The target is a plant-type L-asparaginase from Archaea, or possibly one domain of it, from an enzyme family that hydrolyzes asparagine. The site centers on its C-terminal strand, with a neighboring strand, loops and helices around it.

Target sequence: MKIICHGGAGHTPEVQDGVDKAAEKGWSVLKETDNALEAAISAVIIMEDDFRFNAGTGSCLREDGSVQNDSSVATSDGRMGAIANLRNFKNPVLIAKELLDEFPVMLAGKGAIEFALKRGYKQTKVKGSEKGWTGDTVGAVVQSSKGDIVVASSTGGVRGRPVGRVGDTPLWGSGFYCDEKIGIVATGVGEAITEQLLCYRVAQHSENLEEAMEWGVRLLPKDTGVGVIGINNNGQICGSSNTSMPFSIIER

Starting binder, a 65-residue minibinder: MKIIIERDDDGNLNIYAYRDDDDEDSVPLARITINTDGEIIVNVPPGGEQERVVSALLRLARRLR

Predicted complex (target, then binder):
């Protein structure tokens, strides 16, 4: 059993306790249930509920002052779900999770809202951060005792971006990737991550996760912030970044 | 790099990594705990260079577990 969580590329050491709490919550769920999906979701929710992180409560504001959330979840058994430009749901990662057993792999905007309402989720005003917080995105990667791997990510995007801007987080192969061998999520400059197809290329580069992640991070210039976290089926658990990225690991 | 290994009053093994010129009041590069249940817990202050230290300490902690 393994879990890794990150609090976002470019975030400060002051939020390390929040990332530790997320990992501890996911670990507790994993120990009790051996359910990697429930563990990953529970960990991401801790950070979505913490105003200091750029996901859910505390999300960066778009240029019009709104909060718009993107999120993704994927499993090693081949399921995936993503949402983009979601408004006024406390925990966007729960809505992405609802898509895992649905035919569409991604829903956006009004369609994502309508889907969430049909699934019994209630809208609430989500308080964004007016301050210039430095963090980007939150994420978790979890492996069960049976070797099941789950990835989950959630973000408010980048401060001051247009209404409708979508970064890497809900884009398969860009901000998240999961198959029977590896789970990986990214954080940072979403356009640069997408242009590189970062998570998929890291997943294909090498069976040595540390080498693959270091290679992947170096695809971007040092002034273009990026980080990745992941678990492979060879017992490796790793984070790598070219900027400050708080992360936490628990394994047994 | 300096490595300090301590057992706390609860029986946990704590492993701290510091720079050679750090003192005891410095923020460590990484902290790893092996608890009495055999769980390895890693807490890392932000910084790209610290990831390699974490990988080395995880390998050490797995051997000590």

The binder's fourth strand pairs with the target's F247–R252 strand, while its helix lies across target G239–S241 and reaches E210 and E214. Nothing here has been made or assayed, so all structures and binding effects are computed. Each candidate applies swaps to the incumbent, the best design so far.

## Candidate 1: strand and helix together

I40L, V44F, E51V and R62Q versus the incumbent: the predicted advantage goes to the incumbent. The variant cannot be placed reliably, so its contacts are unknown. In the starting binder, I40 pairs with target E251, V44 rests against F247, E51 hydrogen-bonds to the S241 backbone and R62 forms a salt bridge with E251. Valine and glutamine cannot reproduce those charged side chains, but no single swap can be blamed.

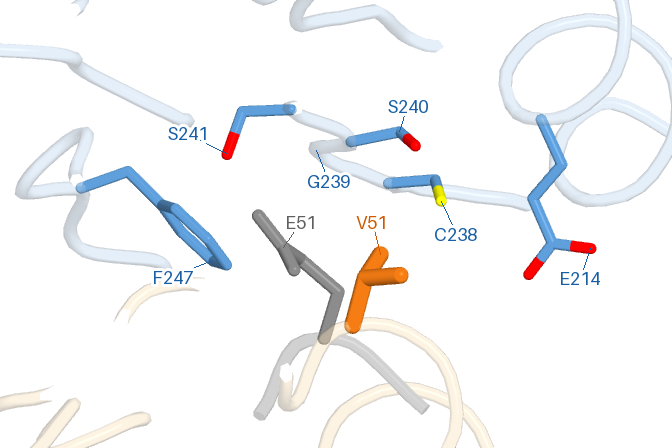
Binder swap E51V near target G239, S240 and S241, with the old side chain gray, the new one orange and target residues blue. Only one of the repeated predictions is pictured each time, with dashes for its possible hydrogen bonds; some don't hold up in repeat predictions, and the text doesn't count them.

## Candidate 2: positions 42 and 52

With V42W and R52F applied, predicted binding is sharply reduced. No dependable pose emerges. Binder V42 normally pairs with target I249, and R52 makes a salt bridge to target E214. Tryptophan may crowd the paired strands, and phenylalanine removes the charge; either could be responsible.

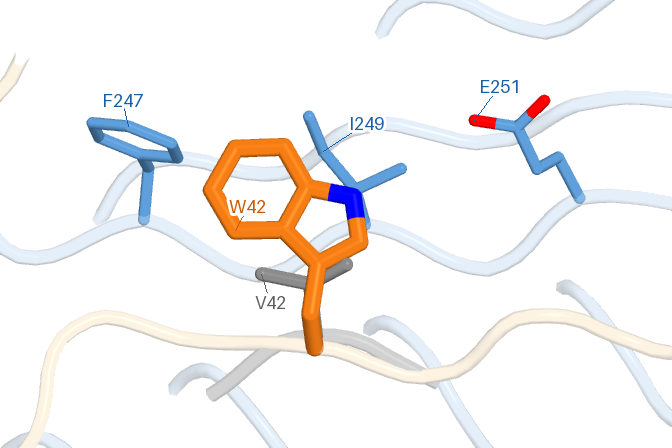
Binder swap V42W beside target F247, I249 and E251.

## Candidate 3: positions 45, 48, 52 and 62

All told, the P45V, G48E, R52K and R62Y variant is predicted to bind more weakly. Binder K52 only brushes target E214, and Y62 trades the salt bridge with target E251 for a hydrogen bond and packing. V45 and E48 contribute little contact, though binder P46 picks up target M245. Weakened charge pairing is a plausible cause.

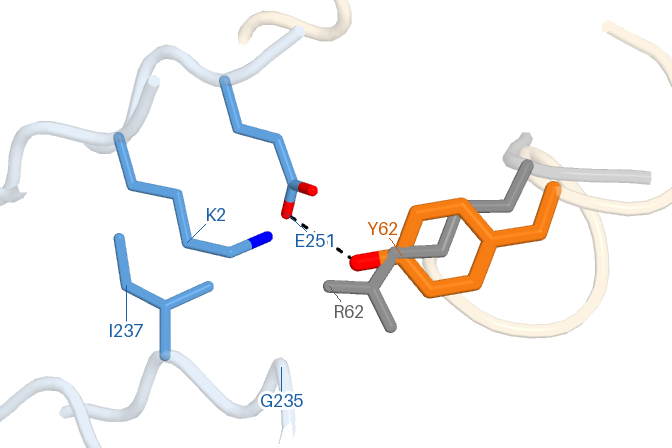
Binder swap R62Y among target K2, G235, I237 and E251.

## Candidate 4: the C-terminal arginines

The R62E and R65W variant, set against the incumbent, is a far weaker binder in the prediction. Its position on the target is uncertain. Binder R62 sits near target K2, so reversing its charge might look attractive, but that also puts an acid beside its former partner E251. Binder R65 only grazes target E251 and R252, and tryptophan's share of the loss is unknown.

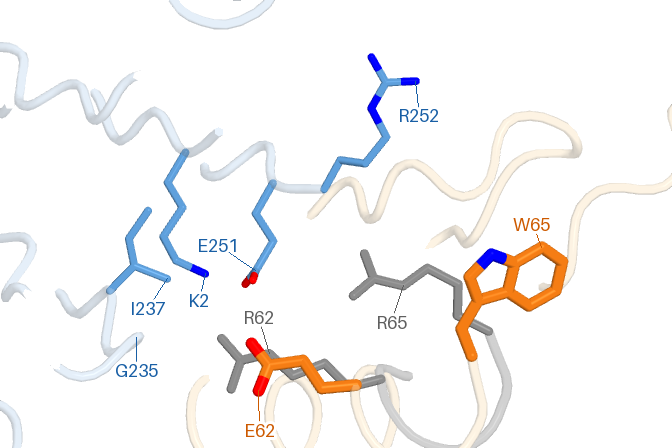
Binder swaps R62E and R65W near target K2, E251 and R252.

## Candidate 5: positions 39 and 40

Following E39Y and I40M, this binder is expected to bind much less tightly. There is no trustworthy complex to inspect. Binder E39 hydrogen-bonds to target W27 and forms salt bridges with K31 and R252, which neutral tyrosine cannot do. Methionine could in principle keep the backbone pairing at 40, so the lost charge is my first suspect.

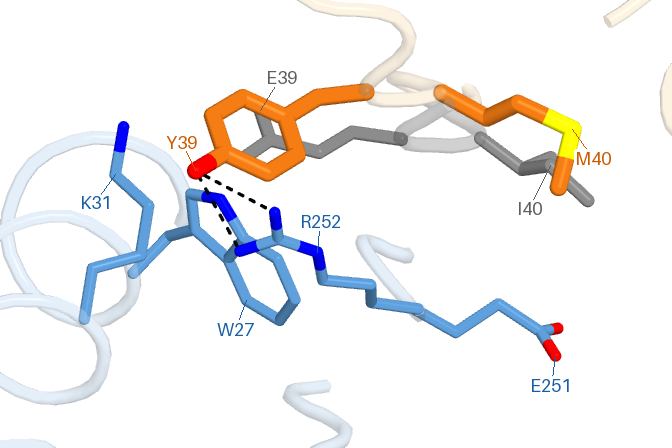
Binder swaps E39Y and I40M near target W27, K31, E251 and R252.

## Candidate 6: positions 43, 51, 55 and 59

In the N43T, E51I, S55E and R59N variant, predicted recognition of the target is about equal to the incumbent's. Binder T43 leans on target Q16, where N43 hydrogen-bonds to D20. I51 still covers target G239 and S240 but loses the bond to S241, and E55 touches target E210 without serine's hydrogen bond. Position 59 has no lasting contact either way. These positions seem tolerant, although gains and losses could be cancelling.

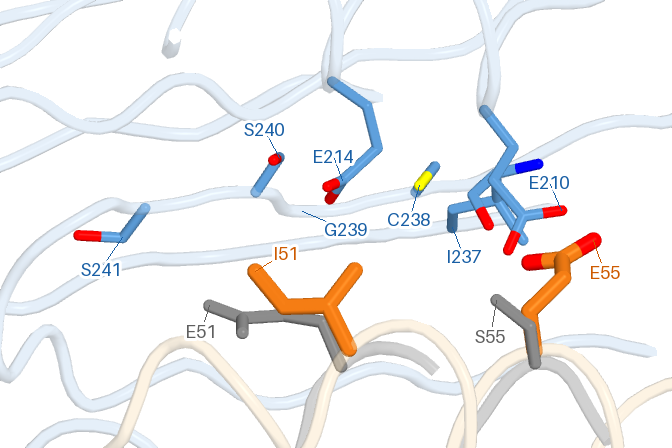
Binder swaps E51I and S55E near target E210, E214, G239 and S240.

## Candidate 7: positions 39, 40, 52 and 62

E39S, I40M, R52I and R62Q versus the incumbent: a large predicted advantage to the incumbent. The variant finds no convincing pose. Alongside the swap at 40, it removes the binder charges that pair with target K31, R252, E214 and E251. That suggests the salt bridges matter collectively, without ranking them.

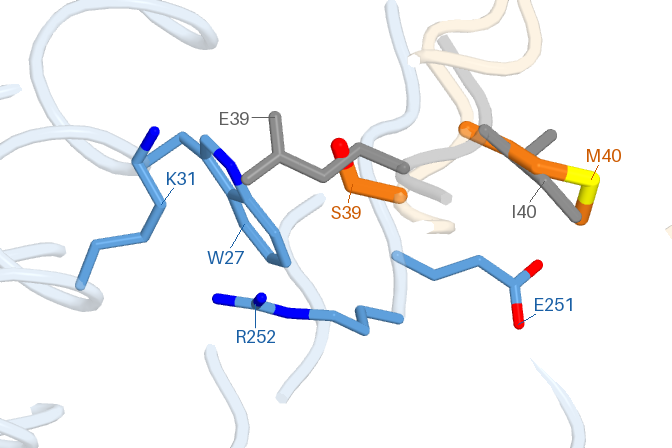
Binder swaps E39S and I40M beside target W27, K31, E251 and R252.

## Candidate 8: position 54

With V54M applied, modelled binding is reduced. Binder V54 makes only glancing contact with target F247 and I249, whereas methionine presses against both and reaches C238. More contact therefore does not explain the result. Perhaps the longer side chain keeps the helix from seating comfortably.

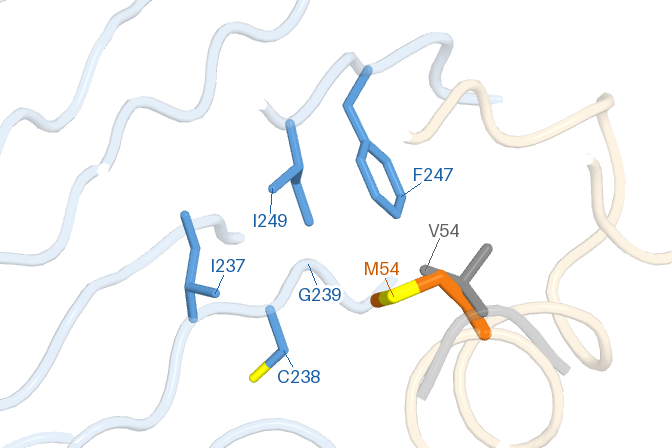
Binder swap V54M near target C238, F247 and I249.

## Candidate 9: positions 39 and 40 again

All told, the E39A and I40K variant is computed to bind far more weakly. Its docking is unresolved. Alanine removes the carboxylate that serves target W27, K31 and R252, and lysine adds positive charge nearby. Position 40 changes alongside 39 again, so their effects remain entangled.

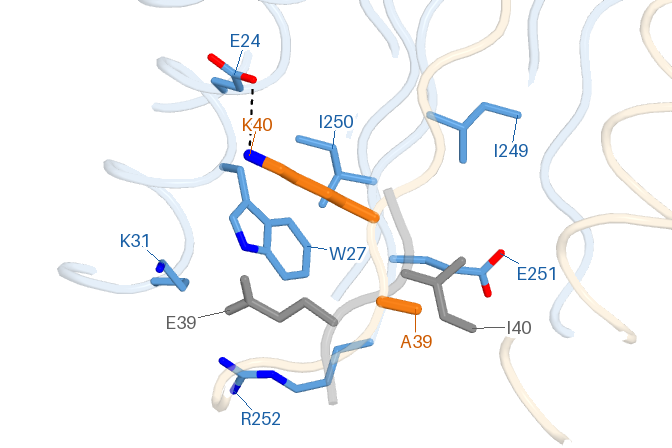
Binder swaps E39A and I40K near target W27, K31, E251 and R252.

## Candidate 10: positions 32 and 44

The I32A and V44T variant, set against the incumbent, is a stronger predicted binder. Binder T44 keeps valine's contact with target F247 and adds backbone pairing with it, while N43 gains a hydrogen bond to target S248. Some packing is lost at binder V42, P46 and E51, and E51 now lies against the like-charged target E214.

Threonine is β-branched like valine and suits a strand, so extended pairing is a reasonable explanation. Position 32 has no stable target contact, but could act through the binder's fold. Both swaps carry forward.

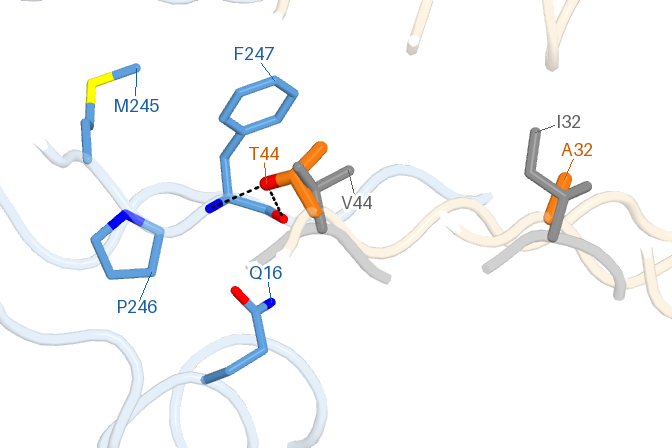
Binder swaps V44T and I32A, with target Q16, M245, P246 and F247.

## Candidate 11: lysine at 39

Following E39K, this binder is predicted to bind less tightly. Lysine finds a salt bridge with target E24 and lies against W27 and I250, but gives up the W27 hydrogen bond and the bridges to K31 and R252. This isolated swap supports the inference that position 39 needs an acid.

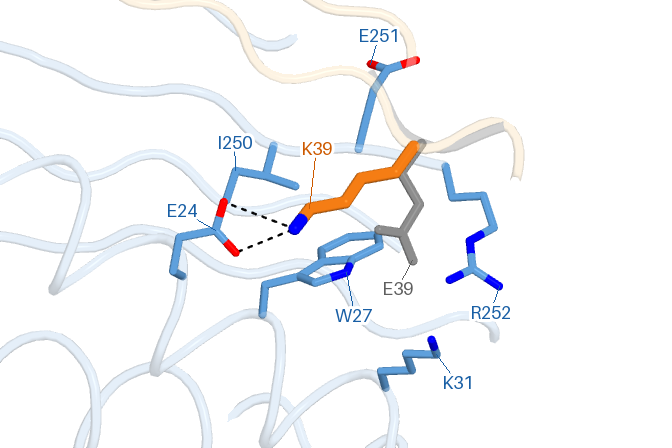
Binder swap E39K among target E24, W27, K31 and R252.

## Candidate 12: aspartate at 39

In the E39D variant, predicted recognition is improved over the incumbent. Aspartate keeps the hydrogen bond to target W27 and the salt bridges to K31 and R252, with less packing against the latter pair. Binder E51 also stops pressing on target E214. The shorter, less flexible acid may hold the same partners more economically. D39 joins the incumbent.

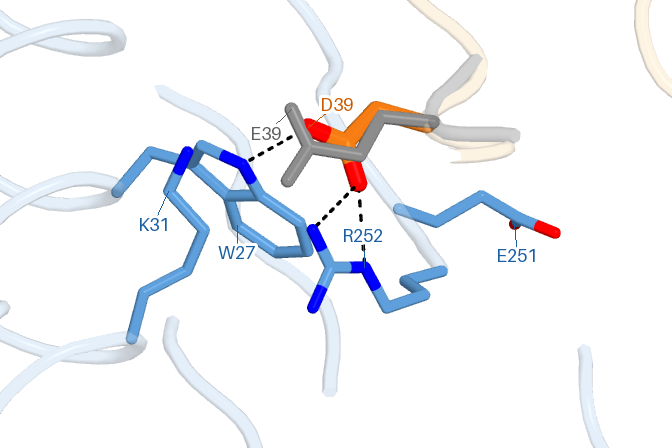
Binder swap E39D near target W27, K31 and R252.

## Candidate 13: positions 43, 45, 51 and 55

N43T, P45F, E51D and S55R versus the incumbent: the predicted advantage goes to the variant. Binder R55 replaces serine's hydrogen bond to target E210 with packing along E210 and E214, a salt bridge to E214 and a bond to the G239 backbone. D51 no longer sits close to target E214 and bonds to the S241 backbone.

Binder T43 hydrogen-bonds to target Q16 and D20 instead of D20 and S248, F45 makes no lasting contact, and T44 loses its packing against target F247. Better charge matching around E214 is a likely contributor, though no swap is isolated. All four are kept.

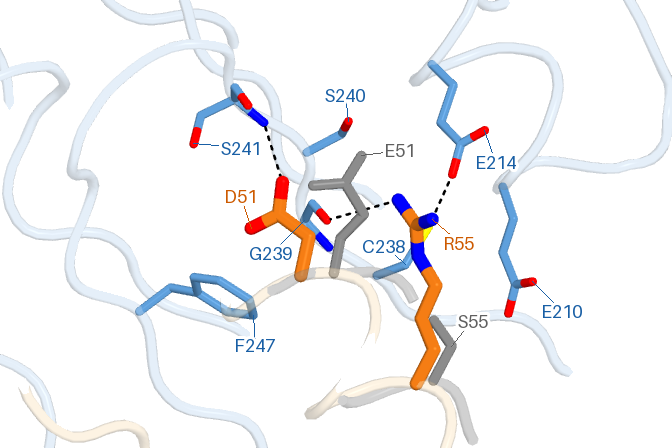
Binder swaps E51D and S55R near target E210, E214, G239 and S241.

## Candidate 14: position 38

With G38W applied, binding is presumably maintained at about the same level. Binder W38, like the glycine, only skims target E251 and R252, so the extra bulk apparently finds nothing to grip. The incumbent keeps G38.

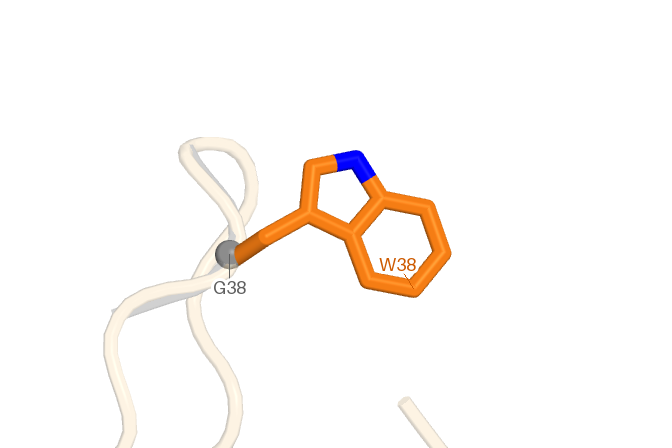
Binder swap G38W, with no target residue close enough to be drawn.

## Candidate 15: positions 47 and 54

All told, the G47H and V54A variant is predicted to bind more strongly. Binder A54 keeps valine's contact with target F247, and H47 just reaches target S244, where glycine has no steady contact. Binder T44 regains its packing against F247 and hydrogen-bonds to that residue's backbone. A smaller residue at 54 may let the interface settle, consistent with the V54M result, but histidine could contribute too. Both swaps are kept.

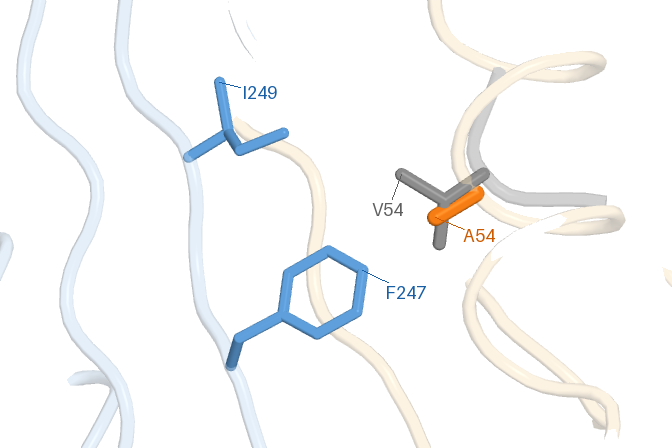
Binder swap V54A beside target F247 and I249.

## The resulting design

The overall best is candidate 15, carrying I32A, E39D, N43T, V44T, P45F, G47H, E51D, V54A and S55R. It has a confidently modelled interface and is predicted to bind far better than the start.

Final binder: MKIIIERDDDGNLNIYAYRDDDDEDSVPLARATINTDGDIIVTTFPHGEQDRVARALLRLARRLR

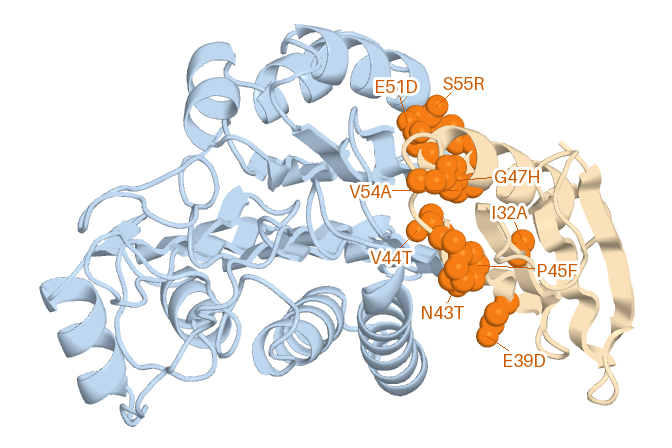
The whole final complex, with the target pale blue, the binder pale orange and side chains that differ from the start as orange spheres.

## What the target wants

The predictions favor a binder strand whose positions 40, 42 and 44 pair with target E251, I249 and F247. The best design uses β-branched residues along it: I41 meets target I250, and T43 and T44 offer hydroxyls near target D20 and Q16. Binder P46 follows, nestled against target P13 and S244–P246. The clearest preference is an acid at binder position 39, ideally aspartate, facing target W27, K31 and R252.

On the helix, the predictions favor a small residue at 54 against target F247, and arginines toward the target's acids: R55 to E214, R59 to E210, and R62 and R65 to E251. Binder D51 covers target G239 and S240, though its individual benefit is unproven.

Avoid lysine at 39 and methionine at 54, each of which lowers predicted binding on its own. Be wary of neutral residues at 39, aromatic bulk at 42 or 44, and replacing I40, R52 or R62, although that evidence comes only from combined swaps.